The target was UPF0254 protein Maeo_0668 from Methanococcus aeolicus.

Target sequence: MITVATAECFTLGKIGTTIHKIASGYEECKNHRYYNIINGNVKIISSSFIPSIEGAEKLLNLGAPLPKCDYEYSYSKAYTEKNDLKVAHILAKGLKNSLNCNIAIATTAGVGRGGICIISDKNEYLFTTDIEGDLISKKNIIQRQKNGIDKTINKFVEILKKEYFL

Starting minibinder sequence: NKEEALAAGKFMGEDLEPGETGVVIIDHEDGSSIEYSVNRKEDDTDEDINERFSIALDVVEFLAASKNVTIREEVQ

The two are predicted to dock like this:
Amino acid sequence: MITVATAECFTLGKIGTTIHKIASGYEECKNHRYYNIINGNVKIISSSFIPSIEGAEKLLNLGAPLPKCDYEYSYSKAYTEKNDLKVAHILAKGLKNSLNCNIAIATTAGVGRGGICIISDKNEYLFTTDIEGDLISKKNIIQRQKNGIDKTINKFVEILKKEYFL
Amino acid sequence: NKEEALAAGKFMGEDLEPGETGVVIIDHEDGSSIEYSVNRKEDDTDEDINERFSIALDVVEFLAASKNVTIREEVQ
């Protein structure tokens, strides 16, 4: 059983919960295109929606300090795309350190396309969404979220096939 | 060398067709790798792709700074 953990910001925990529903055989997922690959082969050991720097630092065993925010406005704190990518990597490393899972997934997005990191037993993967978004001006937030969830699940399955022979 | 990787990435990125993905890969001596994927969209200019590749290289180089590594690029 391949163990998976997630720490999600802009994707709202939906990657972890979607993979869990497929992996555990929820009825609405039985026609999912990835059902046969994920169901019975994957276990979500933790799925976390962590929308704050404080939460990440307190809940995860981070190997490095998170960058200082690039933007700060009343309630909202955000990063540029370059720092989103660095943060996603630090969070995914923190999951691997804390939980010793086979695969760790982290997502965050402020201004730009966001940052997504998947760390498997063998390799580390960094990428963005396809959608420019802006958390400060509230542009393209839902479109970027949906694209990010889809890209991340697609890459996760690609990793299962390539590295775990499923 | 960063300058060589940046030049190679610019050349590769400008040759990407819409829908194609370029990947920056750092290979570690233990056989593991770090990879960063850049997908070209139909409305991306060469400048858009070059900026994204520059970001990719900066991030990947930062993550690999303390290791003996090989940087390469490929189309997927």
């Amino acid at each position: 059983m391949i163990t998976v953990a997630t720490a999600e910001c802009f994707t709202l925990g939906k990657i972890g919960t979607t993979i869990h529903k497929i992996a555990s055989g929820y009825e609405e997922c039985k026609n999912h295109r990835y059902y046969n690959i994920i169901n019975g082969n994957v276990k979500i050991i933790s799925s976390s929606f962590i929308p704050s720097i404080e939460g990440a630092e307190k809940l995860l065993n981070l190997g490095a300090p998170l960058p200082k925010c690039d933007y700060e406005y009343s309630y909202s704190k955000a990063y540029t795309e370059k720092n989103d990518l660095k943060v996603a990597h630090i969070l995914a490393k923190g999951l691997k350190n804390s939980l010793n899972c086979n695969i760790a997934i982290a997502t965050t997005a402020g201004v730009g396309r966001g940052g997504i990191c998947i760390i498997s037993d063998k390799n580390e993967y960094l990428f963005t969404t396809d959608i420019e978004g802006d958390l400060i001006s509230k542009k393209n937030i839902i479109q970027r979220q949906k694209n990010g969830i889809d890209k991340t699940i697609n890459k996760f399955v690609e990793i299962l096939k390539k590295e775990y022979f499923l | 060398n960063k300058e060589e990787a940046l030049a190679a990435g610019k050349f590769m990125g400008e040759d990407l067709e819409p829908g194609e993905t370029g990947v920056v890969i750092i290979d570690h001596e233990d056989g593991s790798s770090i990879e960063y994927s850049v997908n070209r969209k139909e409305d991306d200019t060469d400048e858009d792709i070059n900026e994204r590749f520059s970001i990719a290289l900066d991030v990947v180089e930062f993550l690999a700074a303390s290791k003996n590594v090989t940087i390469r690029e490929e189309v997927q």

None of these binders was made or tested; all structures and binding effects were computed, not measured.

The first variant carried F62R, in the binder's second helix, and was predicted to bind the target about as well as the starting design. F62 had rested against target K86, whereas the arginine found no lasting partner. A positive side chain is a poor match for a lysine, yet giving up the ring had no apparent cost, which suggested that its contact contributed little. The starting sequence remained the working design.

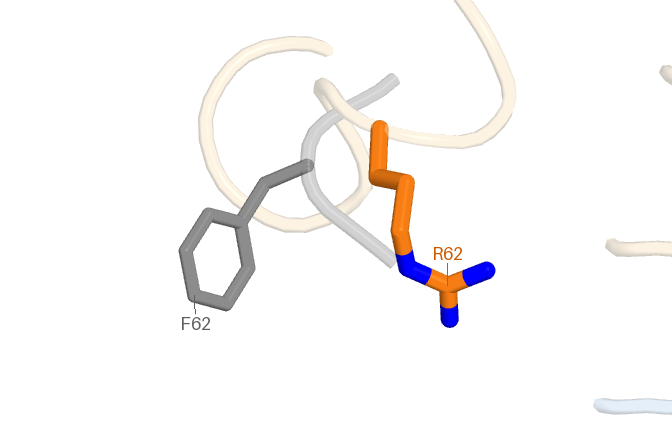
F62R, with the old binder laid onto the new pose, the old side chain gray and the new one orange; target residues, blue in close-ups, are here too distant to be drawn. Only one of the repeated predictions is pictured each time, with dashes for its possible hydrogen bonds; only those that persist from model to model count as bonds in the text.

The mutation I34H, in the binder's second strand, moved predicted binding downward. I34 had lain against target E124, and with histidine in its place the binder could not be positioned reliably on the target. Isoleucine is nonpolar and branched at its beta carbon, which suits both a strand and contact with the carbon stem of a glutamate. A polar ring probably served these roles less well, and I34 was retained.

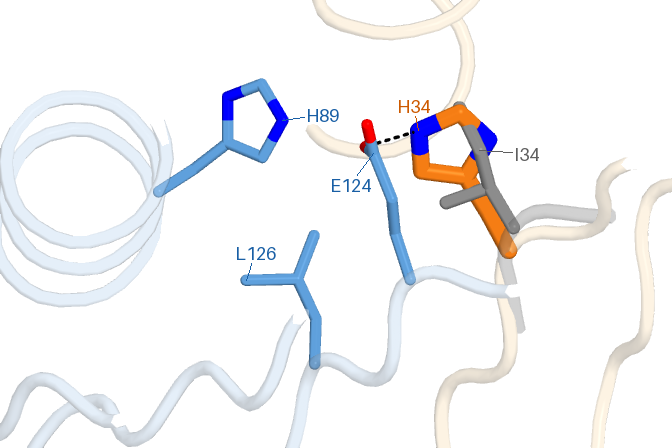
I34H on the binder, with target H89, E124 and L126.

The next variant combined N39T and R40K, in the second strand, with T45D, in a loop. The net result was essentially unchanged predicted binding. Binder N39 had only grazed target D130, and the threonine made no persistent contact; positions 40 and 45 had none before or after. Elsewhere, binder I34 met target L126, binder Y36 met target F127, and binder D48 formed a salt bridge with target R113. These added contacts did not amount to a better design, and the mutations were set aside.

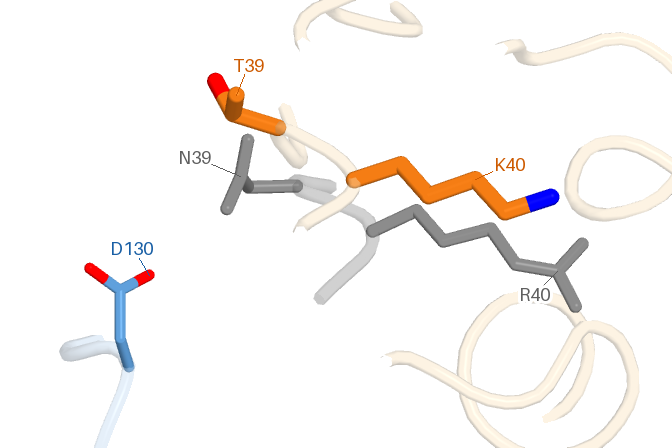
N39T and R40K on the binder, with target D130.

With I25V, in the first strand, the binder was expected to hold the target much as the working design did. The mutation removed one carbon from a side chain that engaged the target in neither form. Nearby contacts shifted: binder N39 gained a hydrogen bond to target K151 and binder D44 a salt bridge to target R113, while binder K41 left target D130 and approached the like charge of R113. These changes may have offset one another or simply mattered little. I25 stayed.

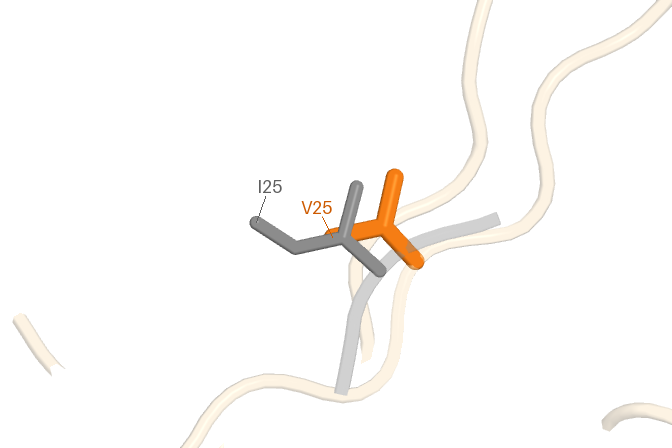
I25V on the binder, with no target residue near enough to be drawn.

The mutation S33F, in the second strand, shifted predicted binding upward. Both residues made a backbone hydrogen bond to target N123 and paired their main chain with that of target E124. The phenylalanine gave up the serine's additional hydrogen bond to N123 and instead lay against target N123 and Y125. Covering more surface beside the paired strands plausibly outweighed a polar bond that water could also supply. S33F entered the working design.

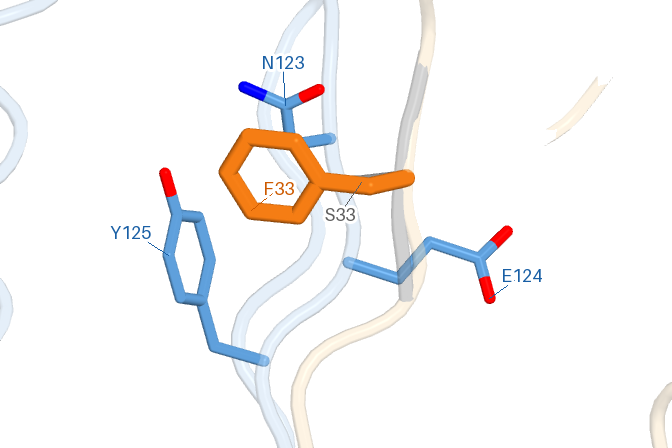
S33F on the binder, with target N123, E124 and Y125.

For V59Q, in the second helix, the verdict was no real change in computed binding. V59 had made a nonpolar contact with target L85. The longer, polar glutamine instead hydrogen-bonded to the backbone of target K82 and leaned on target K86. Binder D44 also gained a salt bridge to target R113, and binder L63 reached target L126. One set of interactions seemed to substitute for the other, and valine was kept.

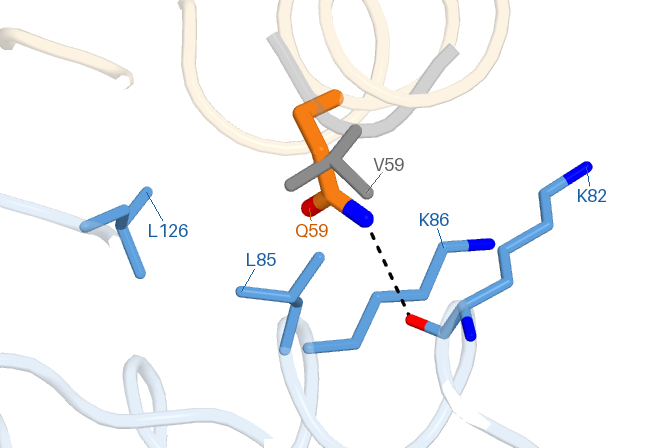
V59Q on the binder, with target K82, L85, K86 and L126.

A variant with S32D, F33K and S37V, all in the second strand, was predicted to bind far more loosely. Binder S32 had brushed target K122 and N123, F33 had covered target N123 and Y125, and S37 had paired its backbone with target L126. No dependable model of the new complex emerged. Placing new charges on the pairing strand while altering another of its bonded residues may have disrupted the pairing, but the loss could not be assigned to any one mutation. All three were dropped.

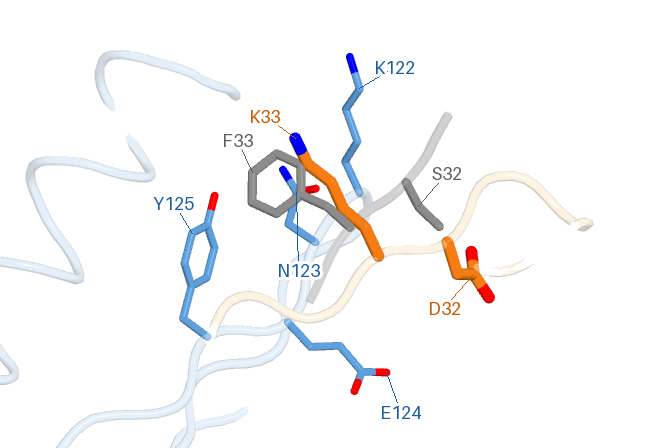
F33K and S32D on the binder, with target K122, N123, E124 and Y125.

I34H was then tried on the working design that contained F33, and predicted binding fell steeply. As before, the isoleucine had sat against target E124, and the histidine variant had no trustworthy placement. The phenylalanine next door did not rescue the mutation, which strengthened the inference that position 34 needed a nonpolar residue suited to a strand. Isoleucine again stayed.

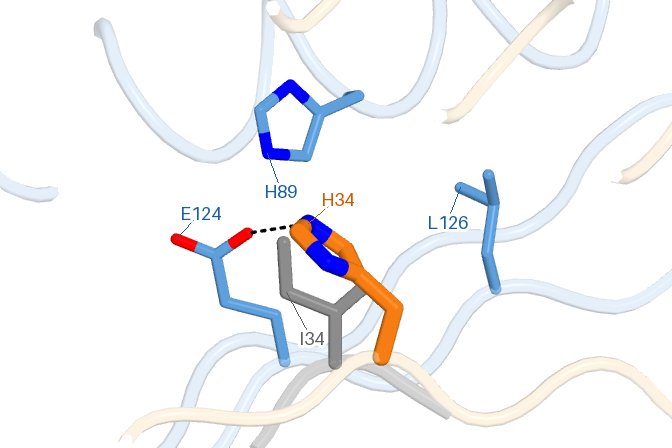
I34H on the binder containing F33, with target H89, E124 and L126.

The mutation V59F left modelled binding essentially unaffected. Where the valine in the second helix had touched target L85, the larger ring reached target L85, K86, H89 and L126, although binder I55 lost its contact with target K82. Taken with V59Q, this suggested that the site had room for quite different side chains without rewarding the extra bulk. The working design kept V59.

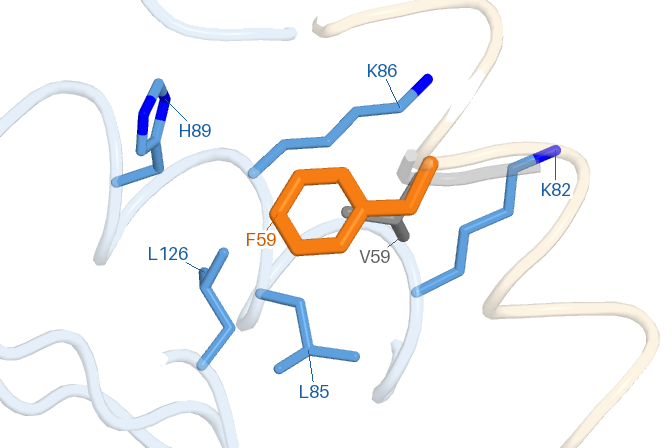
V59F on the binder, with target K82, L85, K86, H89 and L126.

Combining S32G and F33S, in the second strand, with V69Y, in a loop, gave a variant expected to bind more loosely. Glycine skimmed target K122 and N123 as serine had, and position 69 had no stable target contact in either form. Serine at 33 recovered its hydrogen bond to target N123 but lost the ring's packing against N123 and Y125. Binder E35 also lost a salt bridge to target K155, while binder V59 and L63 gained contacts with target K82 and L126, respectively. Reversing S33F was a likely contributor, given its earlier effect alone, though a flexible glycine might also have weakened the strand. The variant was not kept.

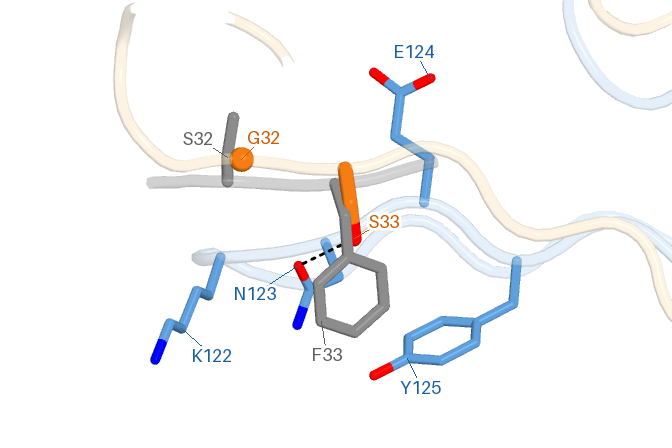
F33S and S32G on the binder, with target K122, N123, E124 and Y125.

F33T moved predicted binding in neither direction to any clear degree. The threonine preserved the backbone bonds to target N123 and E124 and added a hydrogen bond to N123. The ring's packing against target N123 and Y125 disappeared, as did the salt bridge from binder E35 to target K155, so neither appeared essential. Threonine favors strands more than serine does, which might explain why it could stand in for phenylalanine. F33 remained in place.

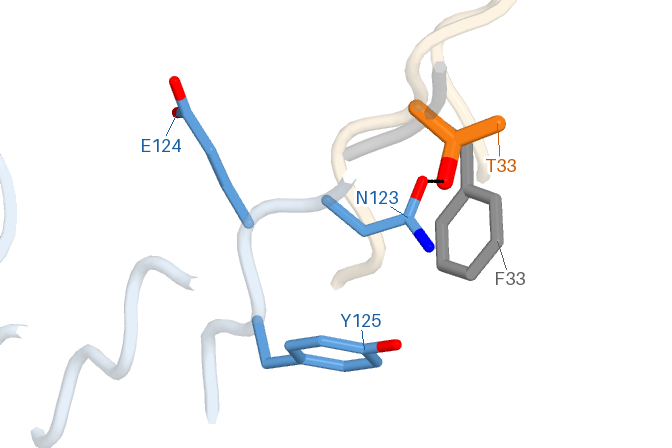
F33T on the binder, with target N123, E124 and Y125.

The result for F33L was likewise little change in predicted binding. Leucine kept the same backbone bonds and still rested on target N123, but did not reach Y125. Elsewhere, binder D44 paired with target R113, and binder K67 came near the like charge of target K93. An aliphatic side chain therefore seemed as acceptable here as an aromatic one, and the working design was unchanged.

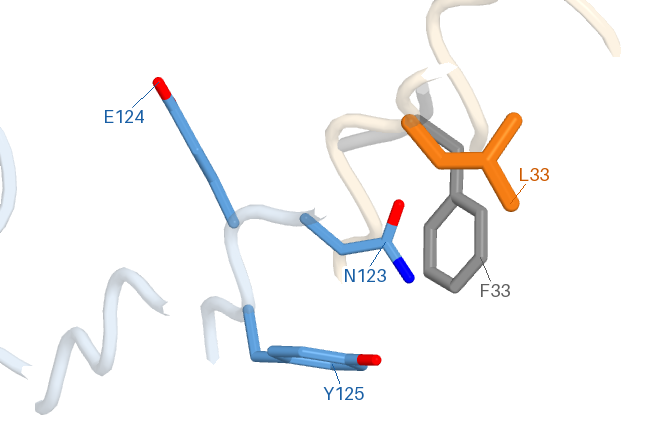
F33L on the binder, with target N123, E124 and Y125.

The Y36W variant, altered in the second strand, was predicted to hold the target less tightly. Y36 had nestled against target L85 and L126, spanning a helix and a strand of the target. With tryptophan, the binding arrangement was too uncertain for contacts to be read. The wider double ring may not have fitted between those elements, or the tyrosine hydroxyl may have been missed. Y36 was retained.

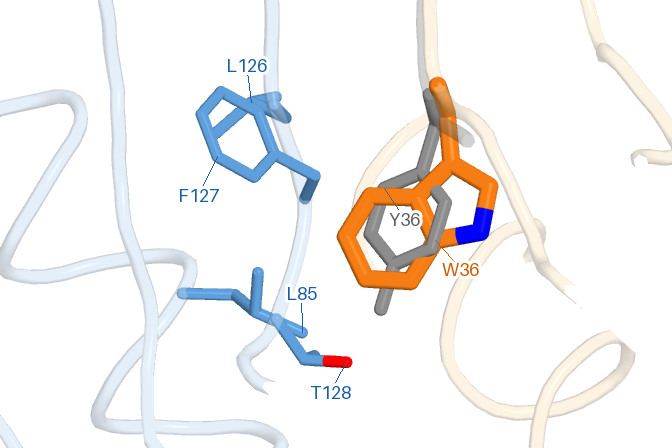
Y36W on the binder, with target L85, L126, F127 and T128.

With F33H, computed binding stayed about level. Histidine maintained the backbone bonds to target N123 and E124, and both touched and hydrogen-bonded to N123. The contact with target Y125 and the salt bridge between binder E35 and target K155 were lost, while binder V59 gained contact with target K82. Histidine was thus tolerated at 33 but not at 34, possibly because neighboring side chains in a strand point to opposite faces. Phenylalanine was kept.

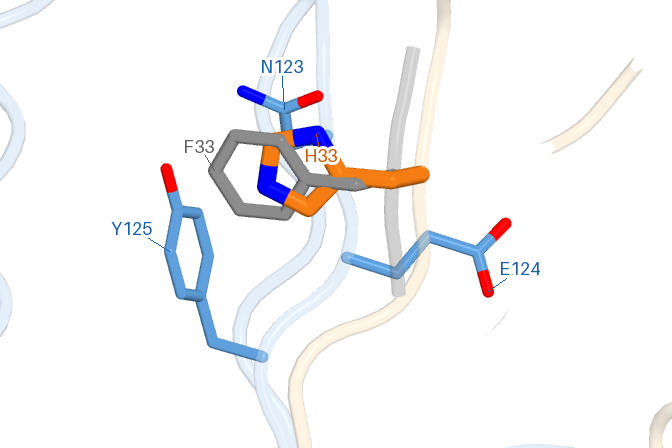
F33H on the binder, with target N123, E124 and Y125.

The outcome of K10E, in the first helix, was improved predicted binding. Neither residue made a sustained contact with the target, so the contacts did not explain the gain. Reversing the charge might have suited the lysine-rich target site at long range, or stabilized the binder's own helix, but both ideas were conjecture. K10E joined S33F in the working design.

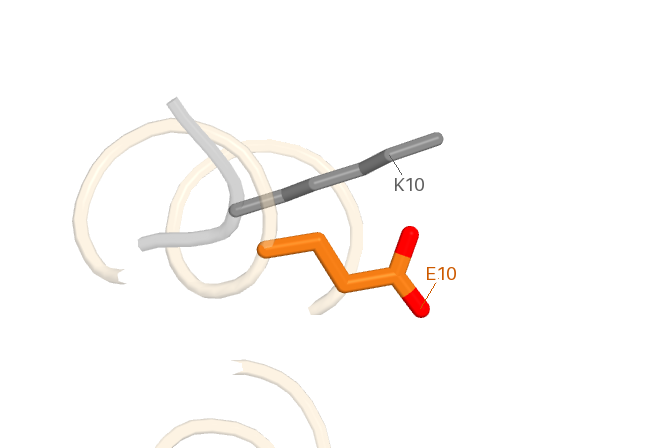
K10E on the binder, with no target residue near enough to be drawn.

A variant carrying N50A and F62Y, in the second helix, and K67S, in a loop, was predicted to bind much more tightly. Positions 50 and 67 had no regular target partner before or after. The tyrosine kept the phenylalanine's contact with target K86 and also packed against and hydrogen-bonded to target H89, as a ring bearing a hydroxyl is well equipped to do. Binder N39 gained a backbone hydrogen bond to target R113, binder I55 reached target E81, and the salt bridge of binder D58 moved from target K82 to K86. Binder K41 and R52 lost their packing against target D130 and R113, respectively.

F62Y offered the most direct explanation, but it was never tried alone. Alanine favors helices, and removing a lysine could have eased repulsion from the target, so the credit belonged to the group. All three mutations were carried forward.

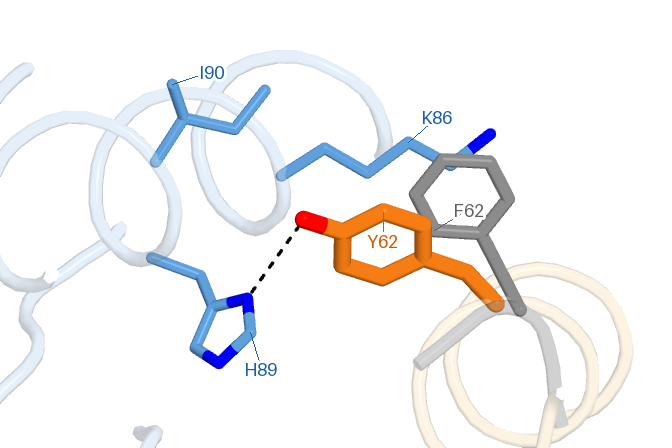
F62Y on the binder, with target K86, H89 and I90.

S32E, in the second strand, sent predicted binding sharply downward. In the working design S32 now sat against target K122, and the glutamate variant could not be placed with any certainty. Although glutamate can pair with lysine, target E124 was also close, so repulsion or the added length may have interfered. The earlier variant containing S32D was consistent with a poor fit for acids here, though it had carried other mutations. Serine stayed.

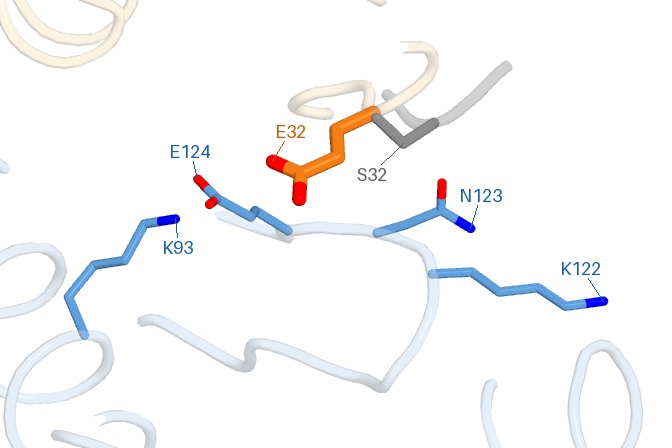
S32E on the binder, with target K93, K122, N123 and E124.

For V38S and N39E, in the second strand, together with V59I, in the second helix, the result was much poorer predicted binding. Binder V38 had lightly touched target R113 and T128, and the serine hydrogen-bonded to R113. Position 39 lost its backbone bond to R113 and brought a negative charge near target D130. The isoleucine contacted target K82 and K86 instead of L85.

Elsewhere, binder I55 lost target E81, and binder D58 lost both its packing against target K82 and its salt bridge to K86. New contacts from binder I34, Y36 and K41 to target L126, R113 and D130, respectively, did not compensate. Repulsion at D130 and a disturbed helix contact were plausible causes, but no mutation was isolated, and none was kept.

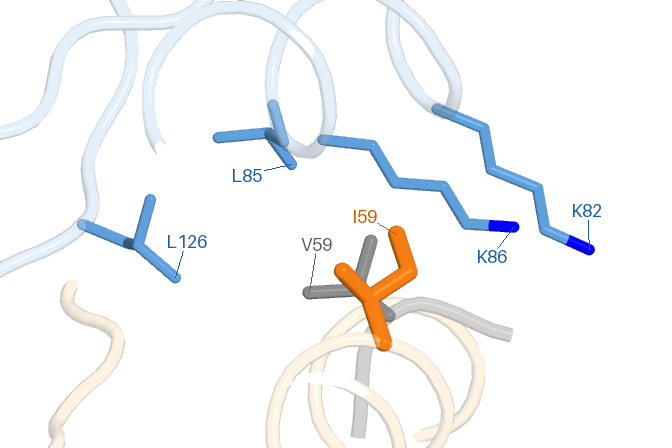
V59I on the binder, with target K82, L85, K86 and L126.

The best design overall carried K10E, S33F, N50A, F62Y and K67S. It was predicted to bind far better than the starting design, and its interface was modelled with confidence.

Final sequence: NKEEALAAGEFMGEDLEPGETGVVIIDHEDGSFIEYSVNRKEDDTDEDIAERFSIALDVVEYLAASSNVTIREEVQ

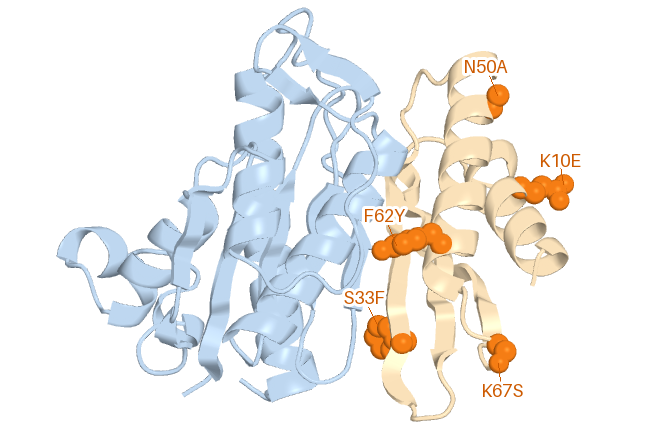
The whole final complex, with the target pale blue, the binder pale orange and the side chains that differ from the start as orange spheres.

The predictions favored a binder that paired a strand with the target and laid a helix alongside it. Binder positions 33, 35 and 37 supplied the backbone bonds to target E124 and L126. At 33, phenylalanine outperformed serine, and threonine, leucine and histidine served about as well as phenylalanine, suggesting that an uncharged residue larger than serine sufficed. The nearby binder positions appeared stricter, favoring a small serine at 32, a nonpolar isoleucine at 34 and a tyrosine at 36 against target L85 and L126.

On the binder's helix, the favored arrangement placed I55 against target E81 and K82, an acidic D58 by target K86, and L63 against target H89 and L126. Position 59 accepted valine, glutamine or phenylalanine. Tyrosine at 62, bonded to target H89, was favored in company with A50 and S67, and glutamate was preferred to lysine at 10 despite having no lasting target contact. The predictions argued against glutamate at 32, histidine at 34 and tryptophan at 36 and, less certainly because they were tried only in combinations, against aspartate at 32, lysine at 33 and an acid at 39 near target D130.